The binder covers a surface of an SHSP domain-containing protein from Streptosporangiales where exposed strands, with several hydrophobic side chains, lie beside an acidic loop. Every structure and outcome here comes from a prediction model rather than an experiment, so real binding may differ.

The target sequence is: MNLVERSQGRFLFPELLELLESPVFGFRPFGQVIRVEDFVADGRYVLRAELPGIDPDKDLEVTVGHGVLHIRAEKAREVKDAKEPRRSEIAYGAFSRSVTLPPTAETEDVTAAYKDGVLEITVGLKEEHAAEGRRVLVRH

The starting binder is an antibody Fv: VH: QVQLVQSGAEVKKPGASVKVSCKASGYTFTDYSLHWVRQAPGQGLEWMGRIDPEDGDTKYAPRLQDRVTMTRDTSTSTVYMELSSLRSEDTAVYYCARFENQSLSYWGQGTTVTVSS VL: DVVMTQSPLSLPVTLGQPASISCKSSQSYGEDMILVPLNWFQQRPGQSPRRLIYWASKRASGVPDRFSGSGSGTDFTLKISRVEAEDVGVYYCMQVRNGLLTFGQGTRLEIK

Predicted starting complex, target first:
Amino acid sequence: MNLVERSQGRFLFPELLELLESPVFGFRPFGQVIRVEDFVADGRYVLRAELPGIDPDKDLEVTVGHGVLHIRAEKAREVKDAKEPRRSEIAYGAFSRSVTLPPTAETEDVTAAYKDGVLEITVGLKEEHAAEGRRVLVRH
Amino acid sequence: QVQLVQSGAEVKKPGASVKVSCKASGYTFTDYSLHWVRQAPGQGLEWMGRIDPEDGDTKYAPRLQDRVTMTRDTSTSTVYMELSSLRSEDTAVYYCARFENQSLSYWGQGTTVTVSS
Amino acid sequence: DVVMTQSPLSLPVTLGQPASISCKSSQSYGEDMILVPLNWFQQRPGQSPRRLIYWASKRASGVPDRFSGSGSGTDFTLKISRVEAEDVGVYYCMQVRNGLLTFGQGTRLEIK
Repeated sequence: MNLVERSQGRFLFPELLELLESPVFGFRPFGQVIRVEDFVADGRYVLRAELPGIDPDKDLEVTVGHGVLHIRAEKAREVKDAKEPRRSEIAYGAFSRSVTLPPTAETEDVTAAYKDGVLEITVGLKEEHAAEGRRVLVRH
Repeated sequence: QVQLVQSGAEVKKPGASVKVSCKASGYTFTDYSLHWVRQAPGQGLEWMGRIDPEDGDTKYAPRLQDRVTMTRDTSTSTVYMELSSLRSEDTAVYYCARFENQSLSYWGQGTTVTVSS
Repeated sequence: DVVMTQSPLSLPVTLGQPASISCKSSQSYGEDMILVPLNWFQQRPGQSPRRLIYWASKRASGVPDRFSGSGSGTDFTLKISRVEAEDVGVYYCMQVRNGLLTFGQGTRLEIK
């Protein structure tokens, strides 16, 4: 189905429109994707995010909700003294990434550092319980 | 509008237990943990612990771990803090507070618990 | 165990003058840390505590811009640029580490 035949930017295919209106897509990614890596070290979950050229005091937002870590950042092109580039491969504007945390994450134990263009987010992990099956209640 | 409304003042004898309630409104109850903080007369704030209302997970201050129990009722959007084996030094105002952004964003009005012979 | 030490414990200030309250942590968050779970609360006489600052420097909604927070590592500061009569009360710093919350002792701000 051709979008040009239907309207100039009003609708996508009907099936895609249904997906865009669904609750699952209510938290769509905003902006360009942030490259990440993660690991567990010293009983903590560590996420490293590649975010060169931002001001972490002004251009960065980190939130946690429902076991998901959200990173949003803005990378502005400096306008003062800027010259017209002959070529540009630098991505500017909004960047975002959402990462599902391990189920053992202690979301009330979050810190972050920023160095050399890398944001490093550390999230504590809950102590594992040998009796995790005991939390399941039998219903009658 | 976020509100945390706590139960009324209590007077208890040493060795008894007290159960203080905190009813949340104005937000999705299961989205934020609720923390308990107490303040003895003329003293500072002491963190007691928290409960995640989504799954009932708790974490307590090590000093109180043996005497404090926190529970919740999602049908009434209410958390409870129970402190057992009360002593006179447990006389305090008890606050519930909502945890957000590694901070306590909203506080209840406080519940005075007096433990006296 | 983290210890949060406030100074001064009593702070008399003339109306309209600046005030500064220090909070020192026994454990450092590191030089490169940009999201530090360090908080400031105000407790007016007879009232519940109220959040002023979170993330060391972020002002909470509804808090006047005369309040500001700063610091890193172990040393954090709450500043009031121009003290008003309504600022009387006790100010607490609080940190979060390993899912545990620790308050400073409090600083009582009074008008001279």

Numbering is sequential along each chain, and residues not marked heavy or light belong to the target. Initially, the heavy chain surrounds Glu108 in the acidic loop, while the first light-chain binding loop pairs backbone to backbone with Ala112 and Tyr114. Each step is compared with its parent, the best design so far.

What happens on changing light valine 96 to isoleucine?

Predicted binding is greatly improved, and the variant becomes the parent. Both residues only graze Glu108 from the third light loop, though light Trp55 now rests against Val110. The extra methyl group may adjust neighbouring loops, but the contacts do not explain so large a gain.

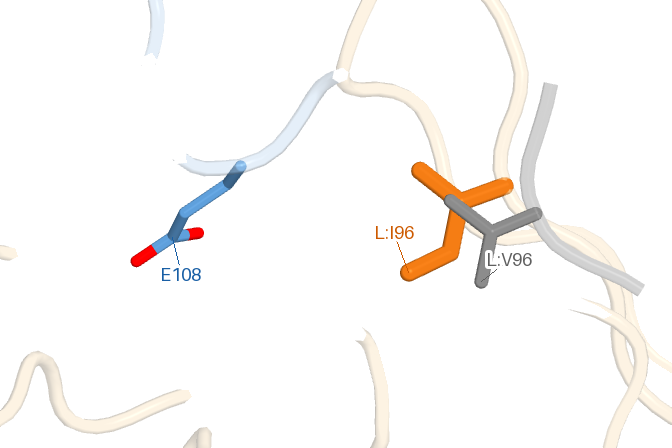
Light valine 96 to isoleucine near Glu108, with the old side chain gray, the new one orange and the target's residues blue. Each close-up shows one of several predicted models, with close polar atoms joined by dashes; the description keeps to bonds found in a majority of the models.

How does heavy arginine 50 to serine fare with light leucine 35 to aspartate?

Predicted binding is sharply reduced, with no reliable placement of the antibody, so the parent stays. In the parent, heavy Arg50 forms salt bridges with Glu106 and Glu108, and light Leu35 lies against Val62 and Ala112. Removing a complementary charge or putting a carboxylate against nonpolar groups could each be responsible.

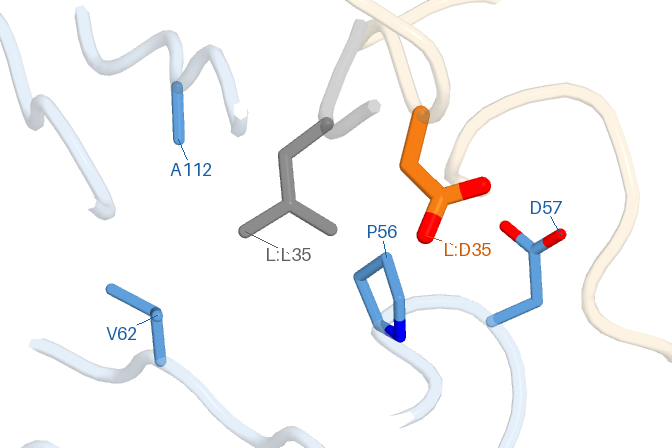
Light leucine 35 to aspartate, overlaid on the parent's pose near Val62 and Ala112.

What about light methionine 33 to valine with light serine 57 to arginine?

The pair improves predicted binding and is carried forward. Light Val33 only brushes Thr111, Ala112 and Ala113, where methionine sits snugly. In the second light loop, arginine reaches the target's Asp57 for a salt bridge, whereas serine has no lasting contact. That charge pairing is a plausible cause, though neither substitution is tested alone.

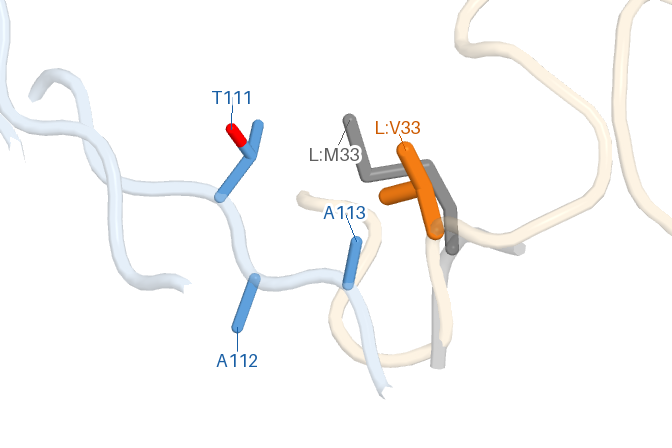
Light methionine 33 to valine beside Thr111, Ala112 and Ala113.

What does heavy aspartate 57 to tryptophan do?

It leaves predicted binding essentially unchanged and is not kept. This second-loop position trades a salt bridge with Lys126 for packing against Glu106 and Lys126. Other heavy residues gain packing while heavy Gln102 loses hydrogen bonds to the Asp109 and Val110 backbone, so the effects may balance.

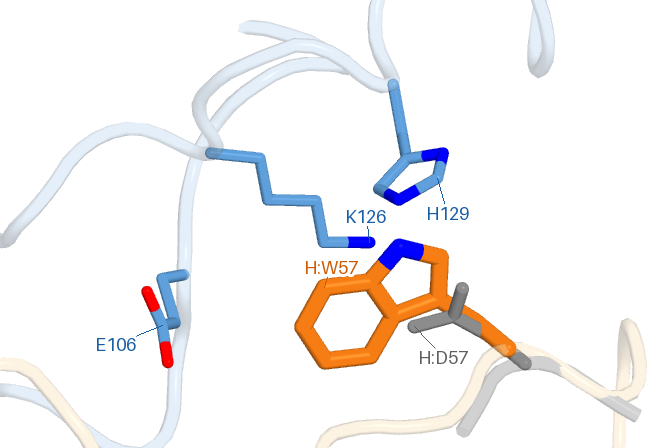
Heavy aspartate 57 to tryptophan near Glu106, Lys126 and His129.

What follows from heavy glutamine 102 to glycine?

Predicted binding is reduced, and the parent stands. From the third heavy loop, glutamine hydrogen-bonds to the backbone of Thr107, Asp109 and Val110 and leans on Glu108 and Val110. Glycine has no side chain to do this, and light Trp55 also loses touch with Val110. Together these losses probably explain the cost in this parent.

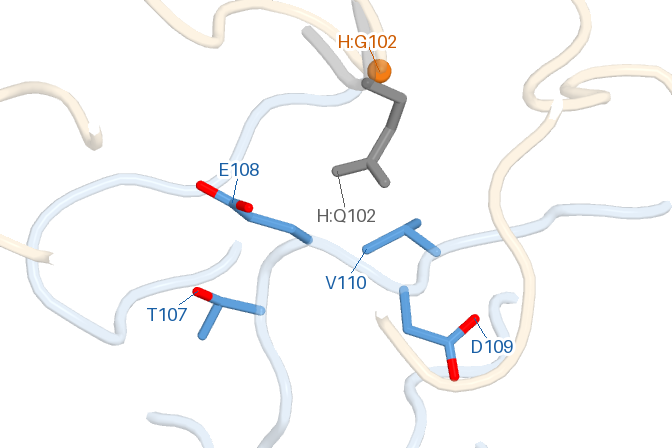
Heavy glutamine 102 to glycine alongside Thr107 through Val110.

Suppose a step combines heavy lysine 59 to glutamine, light aspartate 32 to asparagine, light arginine 57 to lysine and light isoleucine 96 to phenylalanine?

The result is greatly reduced predicted binding with no dependable pose, and the set is dropped. Asparagine cannot keep the salt bridge from light Asp32 to Lys115, lysine may reach the target's Asp57 less well, and phenylalanine may crowd the space near Glu108. Heavy Lys59 only skims Glu106 in the parent. The individual effects cannot be separated.

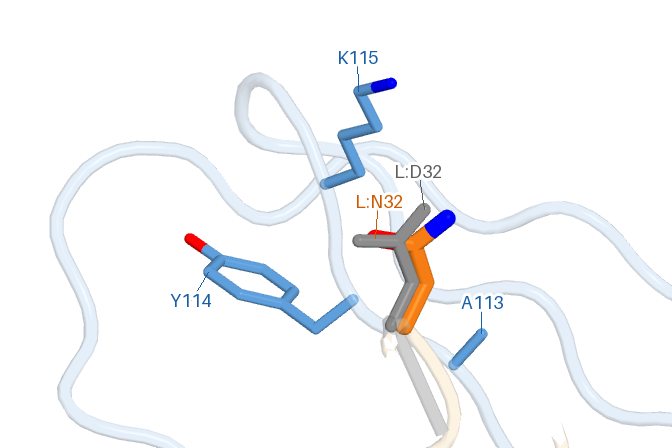
Light aspartate 32 to asparagine, overlaid on the parent's pose near Ala113, Tyr114 and Lys115.

What comes of heavy serine 33 to asparagine, heavy serine 105 to aspartate, light isoleucine 34 to valine and light glycine 99 to alanine?

Predicted binding is improved, and all four enter the parent. Heavy Asn33 keeps serine's hydrogen bond to Glu108 and adds packing, while light Ala99 presses on Glu106 and Glu108, which glycine hardly reaches. Light Val34 loses packing against Ala112 but retains the backbone bond, and heavy position 105 makes no stable contact either way. A closer fit around Glu108 may outweigh the hydrogen bonds lost at Asp109 and Val110.

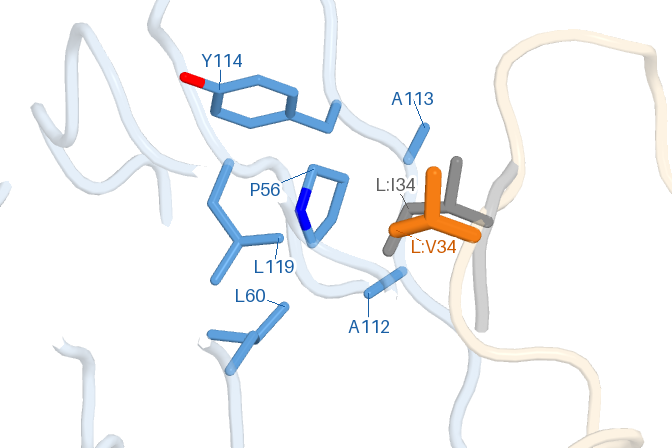
Light isoleucine 34 to valine among Pro56, Ala112, Ala113 and Tyr114.

How does this parent respond to heavy histidine 35 to asparagine with heavy glutamine 102 to glycine?

Predicted binding is about unchanged, and neither is retained. Heavy Asn35 still hydrogen-bonds to Glu108, but glycine again gives up glutamine's contacts, and heavy Arg50 loses its Glu108 salt bridge. Lys126 switches from heavy Asp57 to heavy Asp52 and heavy Asp55. That rearrangement may compensate, or glutamine may matter less here, having already lost some backbone bonds.

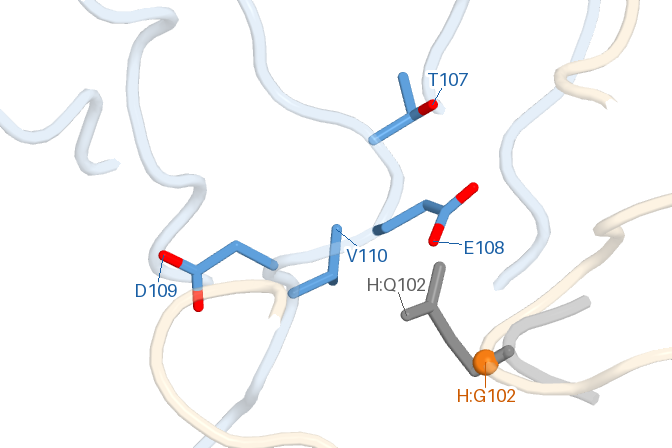
Heavy glutamine 102 to glycine near Thr107, Glu108, Asp109 and Val110.

What is the effect of heavy aspartate 57 to glutamate, light valine 34 to glutamine, light leucine 35 to threonine and light proline 37 to glutamate?

Together they strongly reduce predicted binding and are discarded. Heavy Glu57 preserves the Lys126 salt bridge, but the polar replacements at light 34 and 35 give up packing against Pro56, Leu60 and Val62, and light Gln34 loses the Ala112 backbone bond. Light Glu37 brings negative charge near Asp109, and heavy Arg50 parts from Glu108. New hydrogen bonds to the target's backbone apparently cannot offset this.

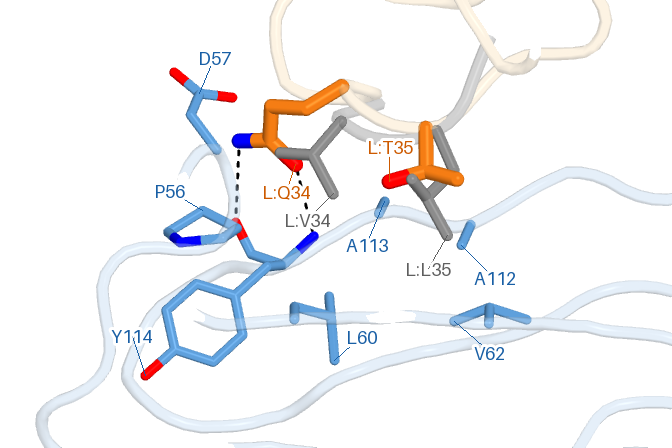
Light valine 34 to glutamine and light leucine 35 to threonine near Pro56, Leu60, Val62, Ala112 and Tyr114.

Where do heavy aspartate 57 to tyrosine, heavy asparagine 101 to glycine, heavy glutamine 102 to histidine and light aspartate 32 to glutamate lead?

With predicted binding roughly unchanged, the parent remains. Heavy Tyr57 swaps the Lys126 salt bridge for packing and a hydrogen bond to Glu106, and heavy Gly101 loses only glancing contacts. Heavy His102 stays against Val110 but bonds to the backbone of Val62 instead of Thr107. Light Glu32 keeps its Tyr114 pairing and adds a salt bridge to Lys115. These look like even trades.

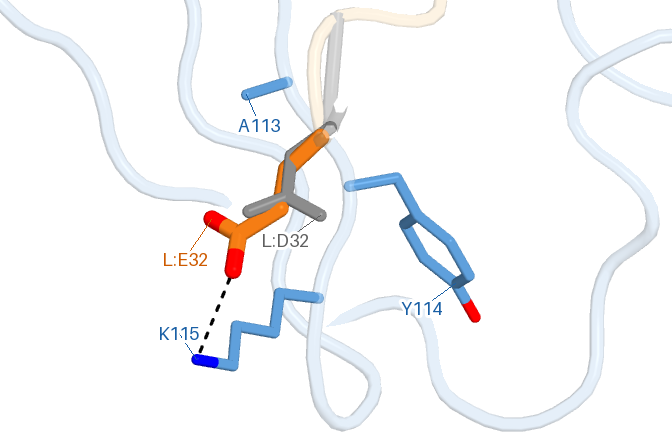
Light aspartate 32 to glutamate beside Ala113, Tyr114 and Lys115.

What if the substitutions are heavy histidine 35 to threonine, heavy phenylalanine 99 to asparagine, light asparagine 98 to histidine and light alanine 99 to lysine?

Predicted binding is much reduced, so none is kept. Heavy Thr35 and light Lys99 no longer engage Glu108, and light His98 loses the hydrogen bond to Arg44. Although heavy Asn99 gains a hydrogen bond to Glu108, dismantling the close fit around that glutamate probably costs more.

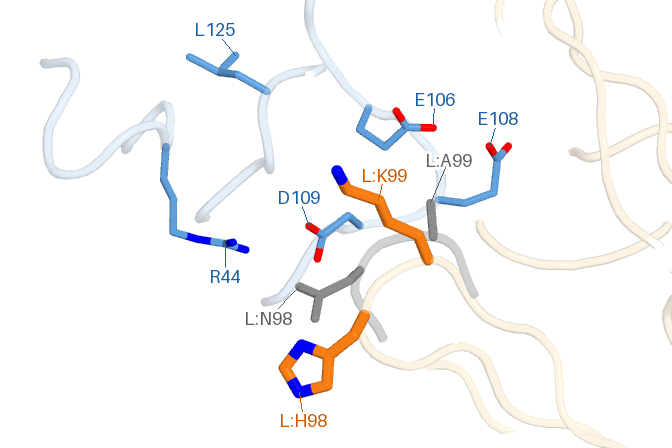
Light alanine 99 to lysine and light asparagine 98 to histidine near Arg44, Glu106, Glu108 and Asp109.

How about heavy aspartate 31 to asparagine with heavy aspartate 57 to glycine?

This step leaves predicted binding practically unchanged, and the parent is retained. Heavy Asn31 hydrogen-bonds to His66 and rests against it just as aspartate does, suggesting that charge is unnecessary there. Glycine forfeits the Lys126 salt bridge without evident cost.

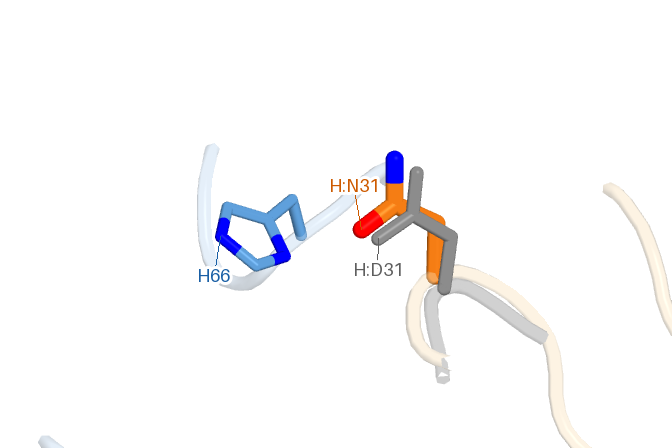
Heavy aspartate 31 to asparagine beside His66.

What does heavy aspartate 57 to tryptophan do in the current parent?

Predicted binding is again about unchanged, so aspartate stays. Tryptophan lies against Lys126 in place of the salt bridge, and neither interaction seems preferred.

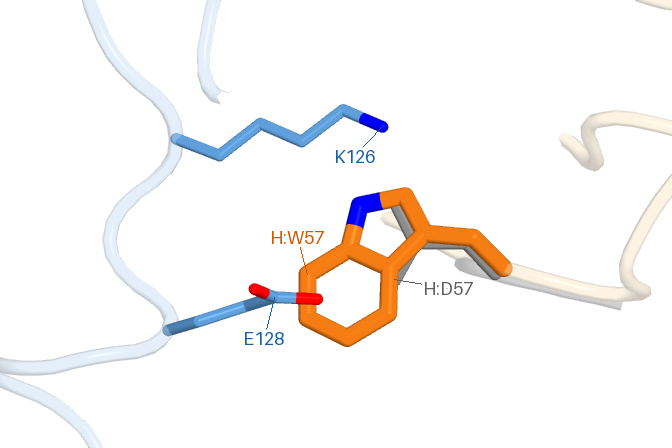
Heavy aspartate 57 to tryptophan near Lys126 and Glu128.

What results from heavy lysine 59 to serine, light valine 33 to tyrosine, light valine 34 to alanine and light leucine 35 to aspartate?

Predicted binding is severely reduced, no trustworthy pose emerges, and the variant is set aside. Heavy Lys59 and light Val33 make little contact in the parent, whereas light Val34 covers Pro56, Ala113 and Tyr114, and light Leu35 covers Leu60, Val62 and Ala112. Shrinking one and charging the other likely disrupts this hydrophobic patch. Both variants carrying light Asp35 fare similarly, though it is never tested alone.

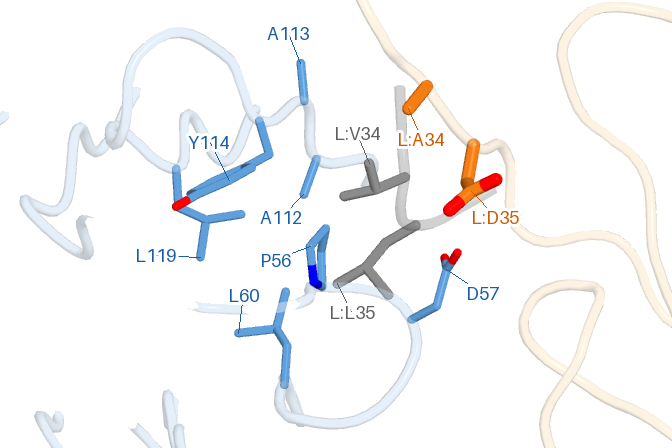
Light valine 34 to alanine and light leucine 35 to aspartate, overlaid on the parent's pose near Pro56, Leu60, Ala112 and Tyr114.

The best design overall carries heavy Asn33 and Asp105 with light Val33, Val34, Arg57, Ile96 and Ala99. Its predicted binding is greatly improved over the start, and its interface is modelled with confidence.

Its sequence is: VH: QVQLVQSGAEVKKPGASVKVSCKASGYTFTDYNLHWVRQAPGQGLEWMGRIDPEDGDTKYAPRLQDRVTMTRDTSTSTVYMELSSLRSEDTAVYYCARFENQSLDYWGQGTTVTVSS VL: DVVMTQSPLSLPVTLGQPASISCKSSQSYGEDVVLVPLNWFQQRPGQSPRRLIYWARKRASGVPDRFSGSGSGTDFTLKISRVEAEDVGVYYCMQIRNALLTFGQGTRLEIK

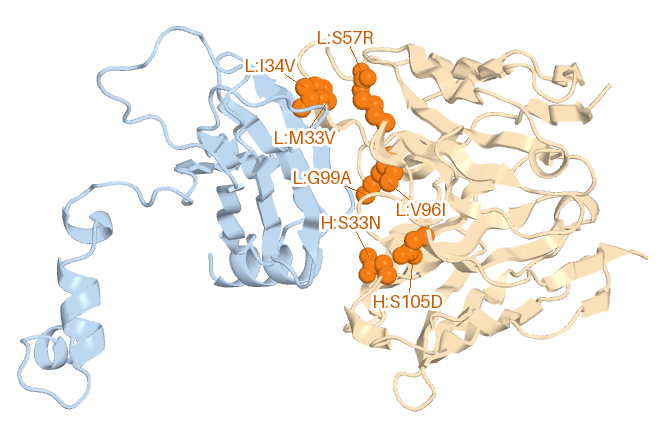
The final complex, with the target pale blue, the binder pale orange and side chains that differ from the start as orange spheres.

What does this target want from a binder?

The predictions favor two anchors. Along the target's strand, they favor backbone pairing with Ala112 and Tyr114, supported by aliphatic side chains: valine or isoleucine at light 34 and leucine at light 35. Around Glu108, they favor a positive heavy Arg50, hydrogen-bond donors at heavy 33 and 35, and close packing from heavy Phe99 and a small light Ala99.

Isoleucine at light 96 gives the only predicted gain traced to a single substitution, while arginine at light 57, facing the target's Asp57, plausibly helps. Heavy 57 tolerates very different side chains, and the value of heavy Gln102 depends on its surroundings. Judging from combined substitutions, the predictions favor avoiding polar or charged residues at light 34 and 35, negative charge beside Asp109, and changes that open up the fit around Glu108.